The target is an HTH cro/C1-type domain-containing protein from Sphingobacterium.

Target sequence: MKSQISTKDLRHLRSKLPHGSIKKIAEDLSLDQSTISKVLSGDFFNEAVIDAAIRIVEERNSKIENWKNRMSNL

Starting minibinder: MSLMDKMIVAVVDVWAAVEGGDEDDIRYLRRQVRALEREARRERGSRQEREFLAFLKQEFRKAQAAVRERARRAARAN

Predicted structure:
């Protein structure tokens, strides 16, 4: 199974991360913020970092869409 | 992205700060809220948009309070 993620996909992922996410991921995984940044830049692969970043974006997008739907039903 | 969409994004980020943000998050969010205020005035926002902006500002104040309370608790624990 391929686990490679293109630099284009990583750039997209990073652009969707909310403010403070790198610090949060670093704290949650007990890694340096620089390590998180390098993974998200494609300098080297770390599955746990990528999974954490995707989860943050997915959860935020879900909340945003939920509220947009609720607002449109007023 | 519409003004309403931008405000919804800001509210979600404000609520995340309530749960676990710090002062850096508050400084960032203050800038975002002020930018939305300027946009709403420039575009002569609808009644719904003005009311939602007021709601966003209210929620932001709660986030400031939550962050400050967590900082006070952390200082006492040390």
């Amino acid at each position: 199974m391929k686990s490679q993620i293109s630099t284009k996909d990583l750039r997209h992922l990073r652009s969707k991360l909310p403010h403070g996410s790198i610090k949060k991921i670093a704290e949650d995984l007990s890694l340096d913020q620089s390590t998180i940044s390098k993974v998200l830049s494609g300098d080297f692969f770390n599955e746990a970092v990528i999974d954490a970043a995707i989860r943050i974006v997915e959860e935020r997008n879900s909340k945003i869409e939920n509220w947009k739907n609720r607002m449109s039903n007023l | 992205m519409s003004l309403m969409d931008k405000m919804i994004v800001a509210v979600v980020d404000v609520w995340a700060a309530v749960e676990g943000g710090d002062e850096d998050d508050i400084r960032y969010l203050r800038r975002q809220v002020r930018a939305l205020e300027r946009e709403a005035r420039r575009e002569r926002g609808s009644r719904q948009e003005r009311e939602f902006l007021a709601f966003l500002k209210q929620e932001f104040r709660k986030a400031q309070a939550a962050v400050r309370e967590r900082a006070r608790r952390a200082a006492r624990a040390n």

Every structure and binding outcome here is computed rather than measured.

## Mutant 1: V18D, E39R, Q48R

In the starting binder, our first baseline, Val18 and Glu39 make no lasting target contact, while Gln48 on helix 3 grazes the target's Met71 and Leu74. The mutant is predicted to bind about on par with the baseline, so its substitutions are dropped. Arg48 now rests against the target's Leu74, with no evident net benefit.

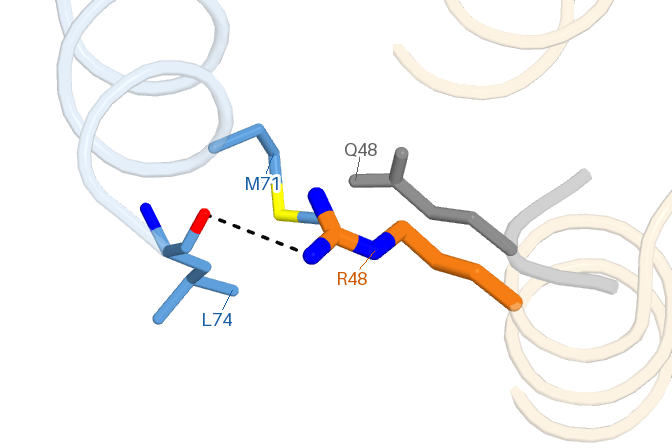
Q48R beside the target's Met71 and Leu74, with the old side chain gray, the new one orange and target residues blue. Throughout, dashed lines are the polar contacts of just the one model drawn; only those that persist from model to model count as bonds in the text.

## Mutant 2: D22N, Y28Q

The binder's loop residue Asp22 forms a salt bridge with the target's Lys23, and Tyr28 on helix 2 lies against the target's His19. Predicted affinity falls sharply. Gln28 keeps that contact and adds a hydrogen bond, but Asn22 has no steady partner. Losing the charge pair, the aromatic ring or both may outweigh the new bond.

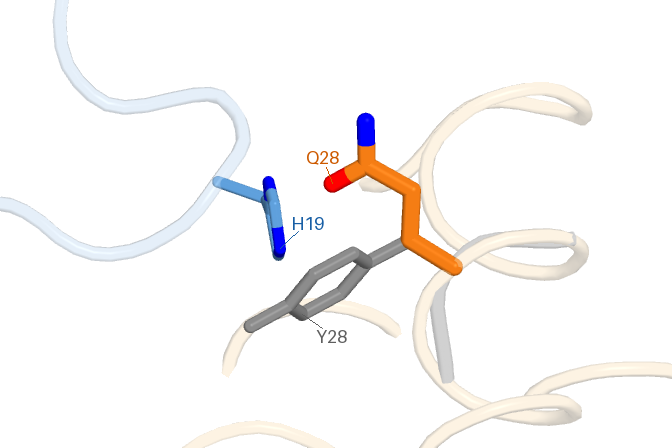
Y28Q near the target's His19, with the old binder laid onto the new pose.

## Mutant 3: V9F, D13E, F52M

On binder helix 1, Val9 touches the target's Ile64 and Asp13 pairs with its Arg60. Phe52, on helix 3, meets the target's Met71. The mutant's modelled grip is far looser than before. No reliable bound arrangement emerges, so there are no new contacts to explain the loss.

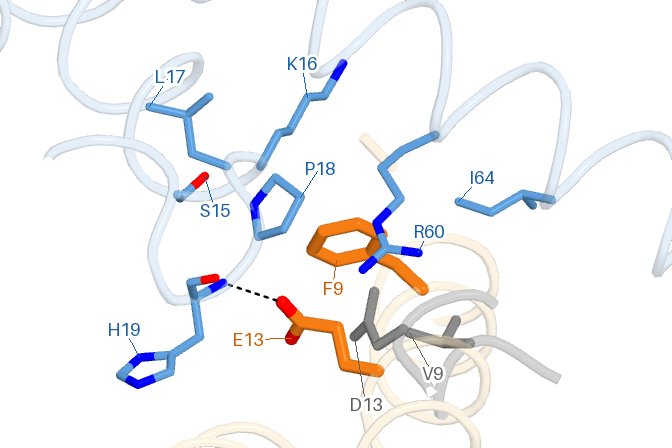
V9F and D13E with target residues including Pro18, His19, Arg60 and Ile64.

## Mutant 4: D22F, D24A

Both substitutions remove acids from the binder's loop, where Asp22 pairs with the target's Lys23 and Asp24 brushes its His19. The prediction is that binding drops steeply. Phe22 leans on the target's Lys24, and Ala24 makes no lasting contact. Negative charge plausibly suits a loop facing these lysines.

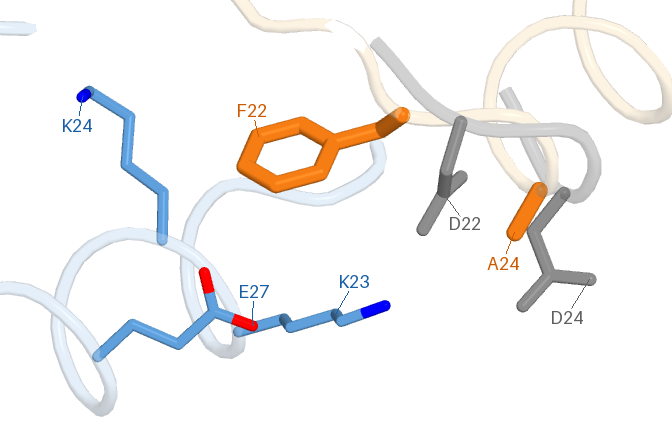
D22F and D24A beside the target's Lys23, Lys24 and Glu27.

## Mutant 5: D5N, I8H, Q48L

The binder's Asp5 forms a salt bridge with the target's Lys68, and Ile8 nestles among the target's Ile64, Trp67, Lys68 and Met71. Binder Gln48 makes only glancing contact. Versus the baseline, this is predicted to be a much weaker binder. Its placement is uncertain, though a polar histidine in that greasy patch is a reasonable suspect.

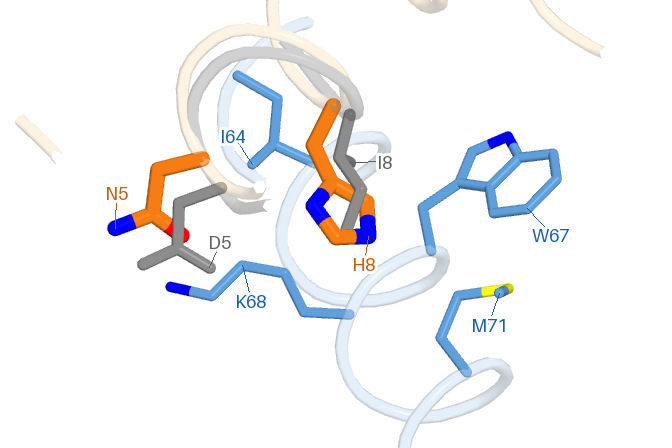
I8H and D5N with the target's Ile64, Trp67, Lys68 and Met71.

## Mutant 6: K6R, W15Q

On binder helix 1, Lys6 has no steady target partner, and Trp15 rests on the target's Trp67. Computed binding is far tighter, and this mutant becomes the baseline.

Arg6 still has no partner, and Gln15 only skims Trp67. Elsewhere, however, the binder's Val11 and Phe55 now meet Trp67, and its Gln48 settles on the target's Met71. Binder Asp5 loses its salt bridge, and Ile8 loses touch with Met71. Removing the bulky tryptophan may let the helices seat differently around Trp67, although neither substitution is tested alone.

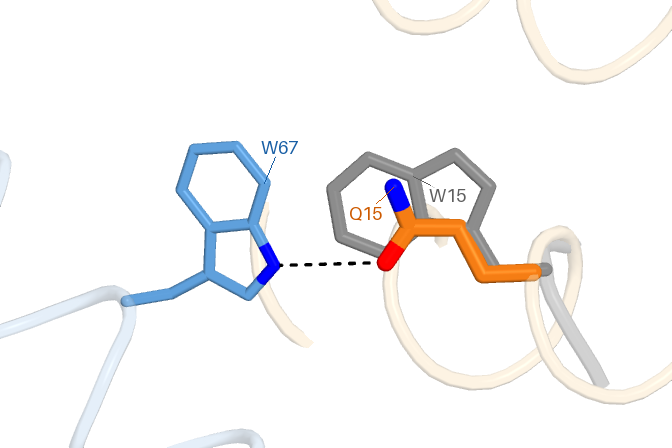
W15Q next to the target's Trp67.

## Mutant 7: D5T, D13Q

In the baseline, now carrying K6R and W15Q, Asp5 grazes the target's Lys68 and Asp13 pairs with its Arg60. The mutant is expected to bind far more loosely. Thr5 keeps the faint contact, while Gln13 merely brushes the target's Pro18, His19 and Arg60. The missing salt bridge is the likelier cause.

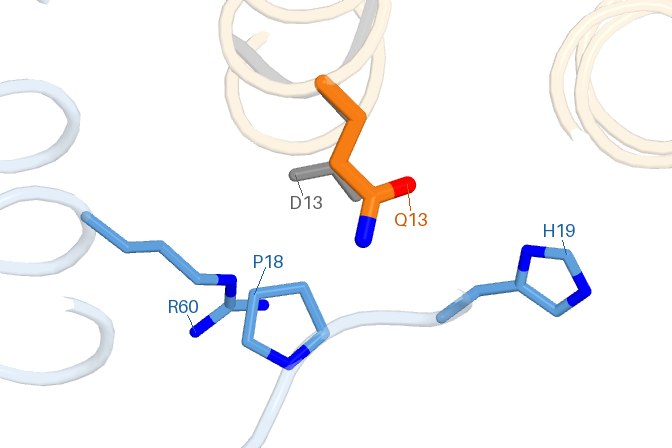
D13Q with the target's Pro18, His19 and Arg60.

## Mutant 8: D24L, F52Y, F55H

Binder Asp24 lightly touches the target's His19. On helix 3, Phe52 covers the target's Trp67 and Met71, and Phe55 also meets Trp67. Predicted affinity goes down. These contacts all survive, and binder Gln48 even gains a hydrogen bond to the Met71 backbone. Contacts alone don't explain the result, but more polar rings may suit this hydrophobic surface less well.

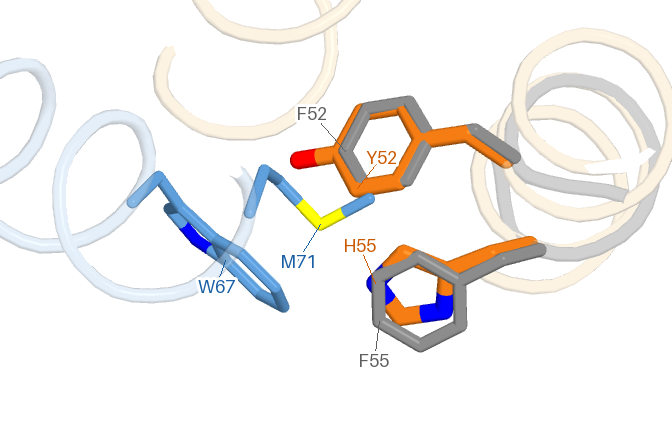
F52Y and F55H beside the target's Trp67 and Met71.

## Mutant 9: D22P, D25A

In the binder's loop, Asp22 pairs with the target's Lys23, and Asp25 hydrogen-bonds to its His19. The modelled grip is looser than before. Pro22 sits against the target's Gly20, and Ala25 hardly reaches His19. This modest packing seems a poor exchange for the polar interactions.

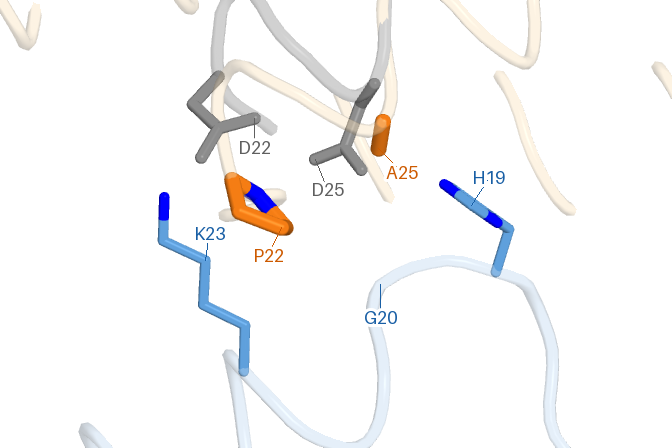
D22P and D25A with the target's His19, Gly20 and Lys23.

## Mutant 10: D5W, V9Y

Aromatic rings replace the binder's Asp5, which skims the target's Lys68, and Val9, which rests on the target's Ile64. The computed call is that binding is down. Yet Trp5 lies against Lys68, and Tyr9 reaches the target's Arg60 as well as Ile64. The added contact leaves the loss unexplained; perhaps the large rings fit awkwardly.

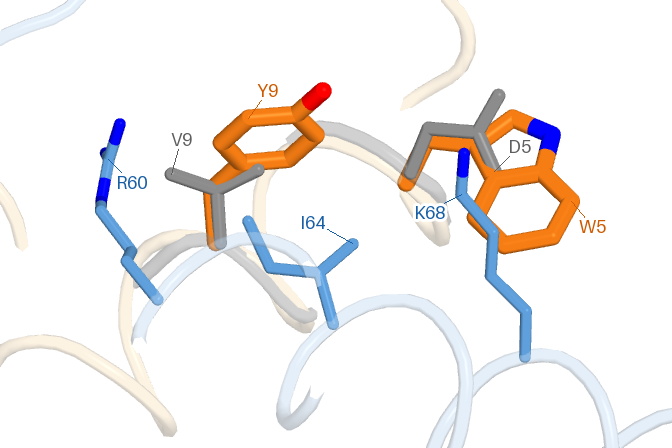
V9Y and D5W near the target's Arg60, Ile64 and Lys68.

## Mutant 11: I8V, V12F, D25T

Binder Ile8 contacts the target's Ile64, Trp67 and Lys68, and binder Val12 fits against the target's Arg60, Lys63 and Ile64. The loop's Asp25 hydrogen-bonds to target His19. Against the baseline, the mutant is predicted to be much weaker, and it cannot be placed with confidence. Phenylalanine may overfill the valine's space, but the other substitutions could also contribute.

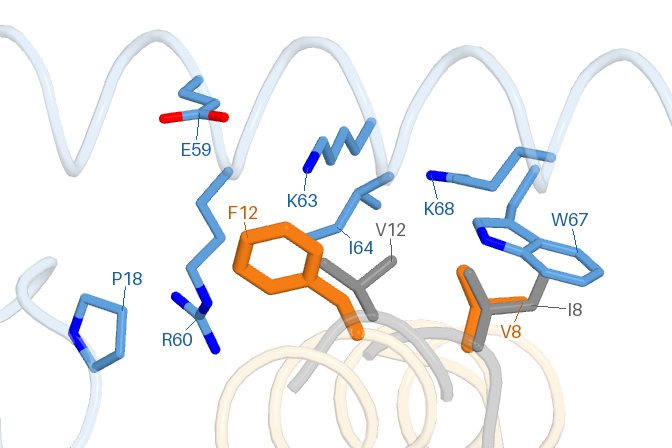
V12F and I8V among target residues including Arg60, Lys63, Ile64 and Trp67.

## Mutant 12: D13F, Q48R, F52M

The binder's Asp13 pairs with target Arg60, its Gln48 touches target Met71, and its Phe52 spans target Trp67 and Met71. Computed binding is far weaker, with no dependable structure for the complex. As in mutant 3, Asp13 and Phe52 change together, so their effects cannot be separated.

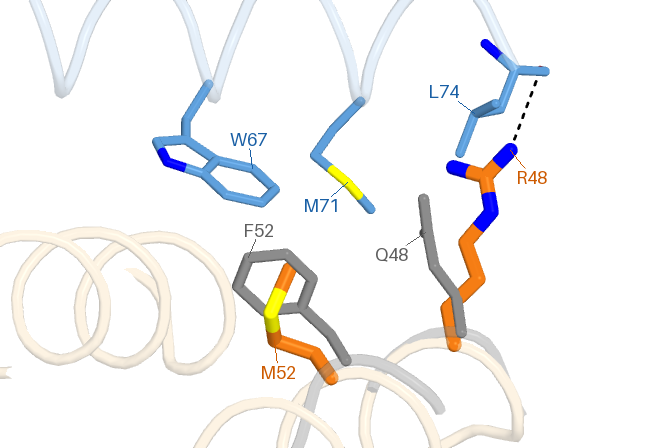
F52M and Q48R with the target's Trp67, Met71 and Leu74.

## Mutant 13: D5L, V12L, D13I

Along binder helix 1, Asp5 brushes the target's Lys68, Val12 sits against its Arg60, Lys63 and Ile64, and Asp13 pairs with Arg60. Binding is expected to be far looser than the baseline's. No trustworthy pose results, but isoleucine cannot form a salt bridge, and leucine may crowd position 12.

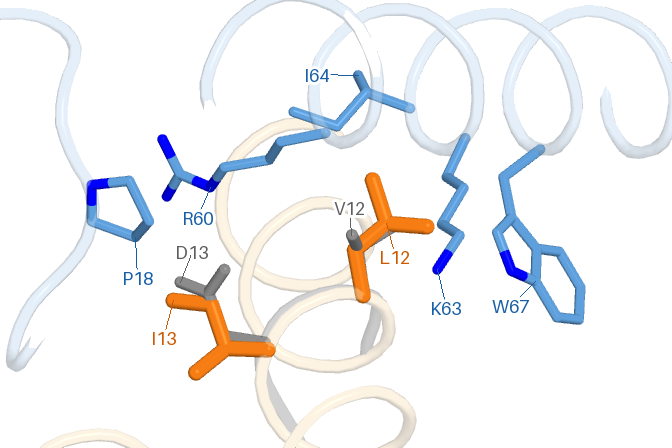
D13I and V12L laid onto the earlier design's pose, with target residues including Arg60, Lys63 and Ile64.

## Mutant 14: V9R, D13N, F55K

The binder's Val9, Asp13 and Phe55 contact the target's Ile64, Arg60 and Trp67, respectively. Predicted affinity plunges. Arg9 still touches Ile64 but brings positive charge close to the target's Arg60 and Lys68. Asn13 offers Arg60 a hydrogen bond in place of the salt bridge, and Lys55 stays on Trp67. Together, the substitutions probably make the binder too positive for this basic helix.

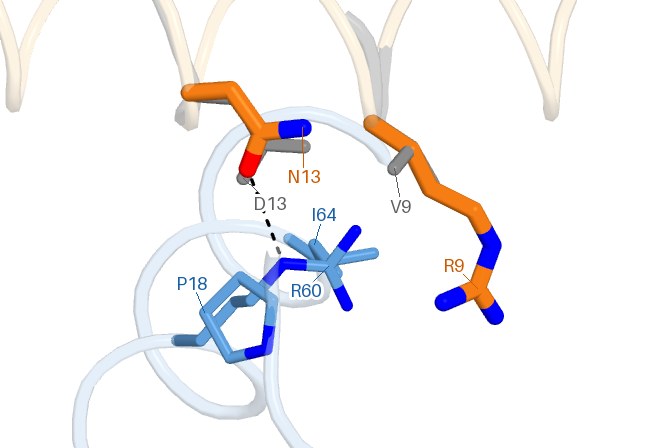
V9R and D13N near the target's Pro18, Arg60 and Ile64.

## Mutant 15: D13G, D25S

Binder Asp13 supplies the salt bridge to target Arg60, and binder Asp25 the hydrogen bond to target His19. The prediction has binding going down. Neither Gly13 nor Ser25 holds a steady contact, probably because both lack the reach and charge of aspartate.

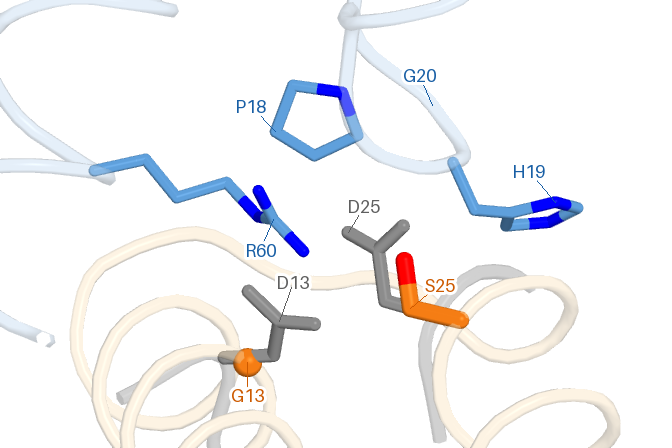
D25S and D13G with the target's Pro18, His19, Gly20 and Arg60.

## Mutant 16: Q15H, D22Y, Q48R

The binder's Gln15 grazes target Trp67, its Asp22 pairs with target Lys23, and its Gln48 rests on target Met71. The modelled grip is tighter than before, and all three substitutions join the baseline.

His15 still only skims Trp67. Tyr22 trades the salt bridge for a broad seat on the target's Pro18, Lys24, Ile56 and Arg60, while Arg48 stays on Met71 and hydrogen-bonds to its backbone. The binder's Glu19 now pairs with target Lys63, and its Glu23 lies against target His19 with a hydrogen bond.

A reseated loop plausibly repays the lost charge pair, as the sparser contacts of asparagine, phenylalanine and proline at position 22 may not have. Still, no mutant isolates the tyrosine.

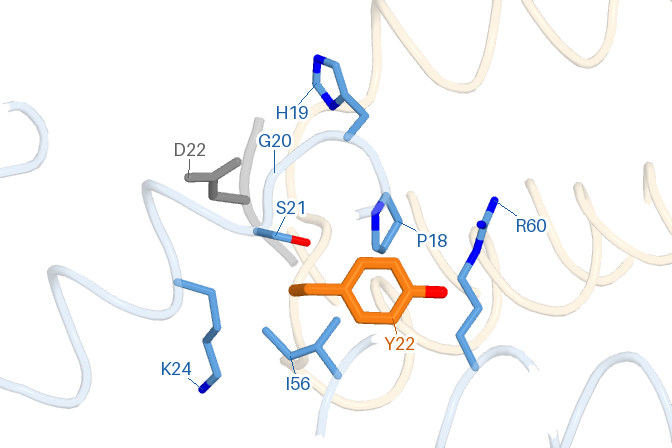
D22Y with target residues including Pro18, Lys24, Ile56 and Arg60, the old binder laid onto the new pose.

## Mutant 17: D5Q, G21Q, R48Y

In this baseline, Asp5 lies against target Lys68, the loop's Gly21 brushes target Lys24, and Arg48 both touches target Met71 and bonds to its backbone. The mutant is predicted to be the weaker binder. Gln21 gains a hydrogen bond to the target's Lys63, but Gln5 scarcely reaches Lys68, and Tyr48 meets Met71 without the backbone bond. Those losses, or the loss of a flexible glycine, may outweigh the gain.

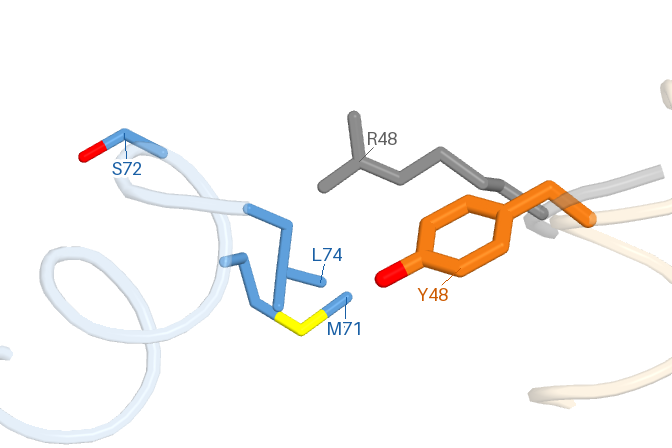
R48Y beside the target's Met71, Ser72 and Leu74.

## What this target wants

The best design overall is mutant 16, predicted to bind far better than the start, with a confidently modelled interface. Relative to the start, it carries K6R, W15H, D22Y and Q48R.

Final sequence: MSLMDRMIVAVVDVHAAVEGGYEDDIRYLRRQVRALEREARRERGSRREREFLAFLKQEFRKAQAAVRERARRAARAN

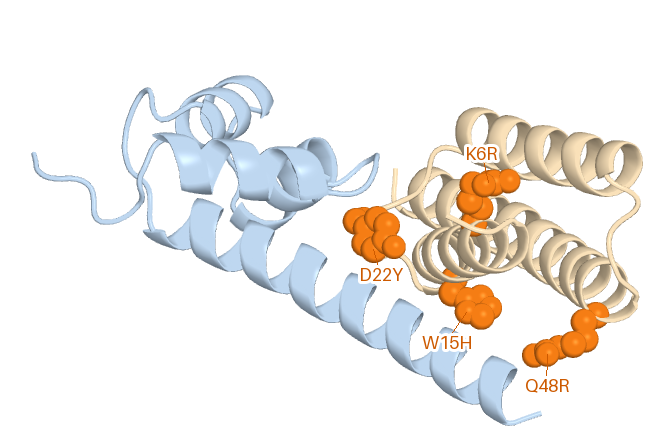
The whole final complex, with the target pale blue, the binder pale orange and side chains that differ from the start as orange spheres.

The predictions favor a hydrophobic binder face against the target's Ile64, Trp67 and Met71. Binder helix 1 supplies Met4 and the compact Ile8, Val9, Val11 and Val12, while helix 3 adds the nonpolar rings of Phe52 and Phe55. Position 15 appears to prefer something smaller than tryptophan.

Around that core, they favor binder acids facing target bases: Asp13 with Arg60, Glu19 with Lys63, and Asp24 with Lys23, although Asp24 also sits near the target's acidic Glu27. Binder position 22 suits an aspartate or, in the best design, a broadly packed tyrosine. The binder's Glu23, Asp25 and Tyr28 gather around target His19, and its Arg48 bonds to the target's backbone.

The predictions argue against replacing binder Asp13, since every mutant that does so fares worse. They also disfavor larger side chains at binder positions 9 and 12, more polar ones at 8, 52 and 55, and positive charge near the target's Arg60 and Lys68. Because the substitutions all come in groups, each of these preferences remains an inference.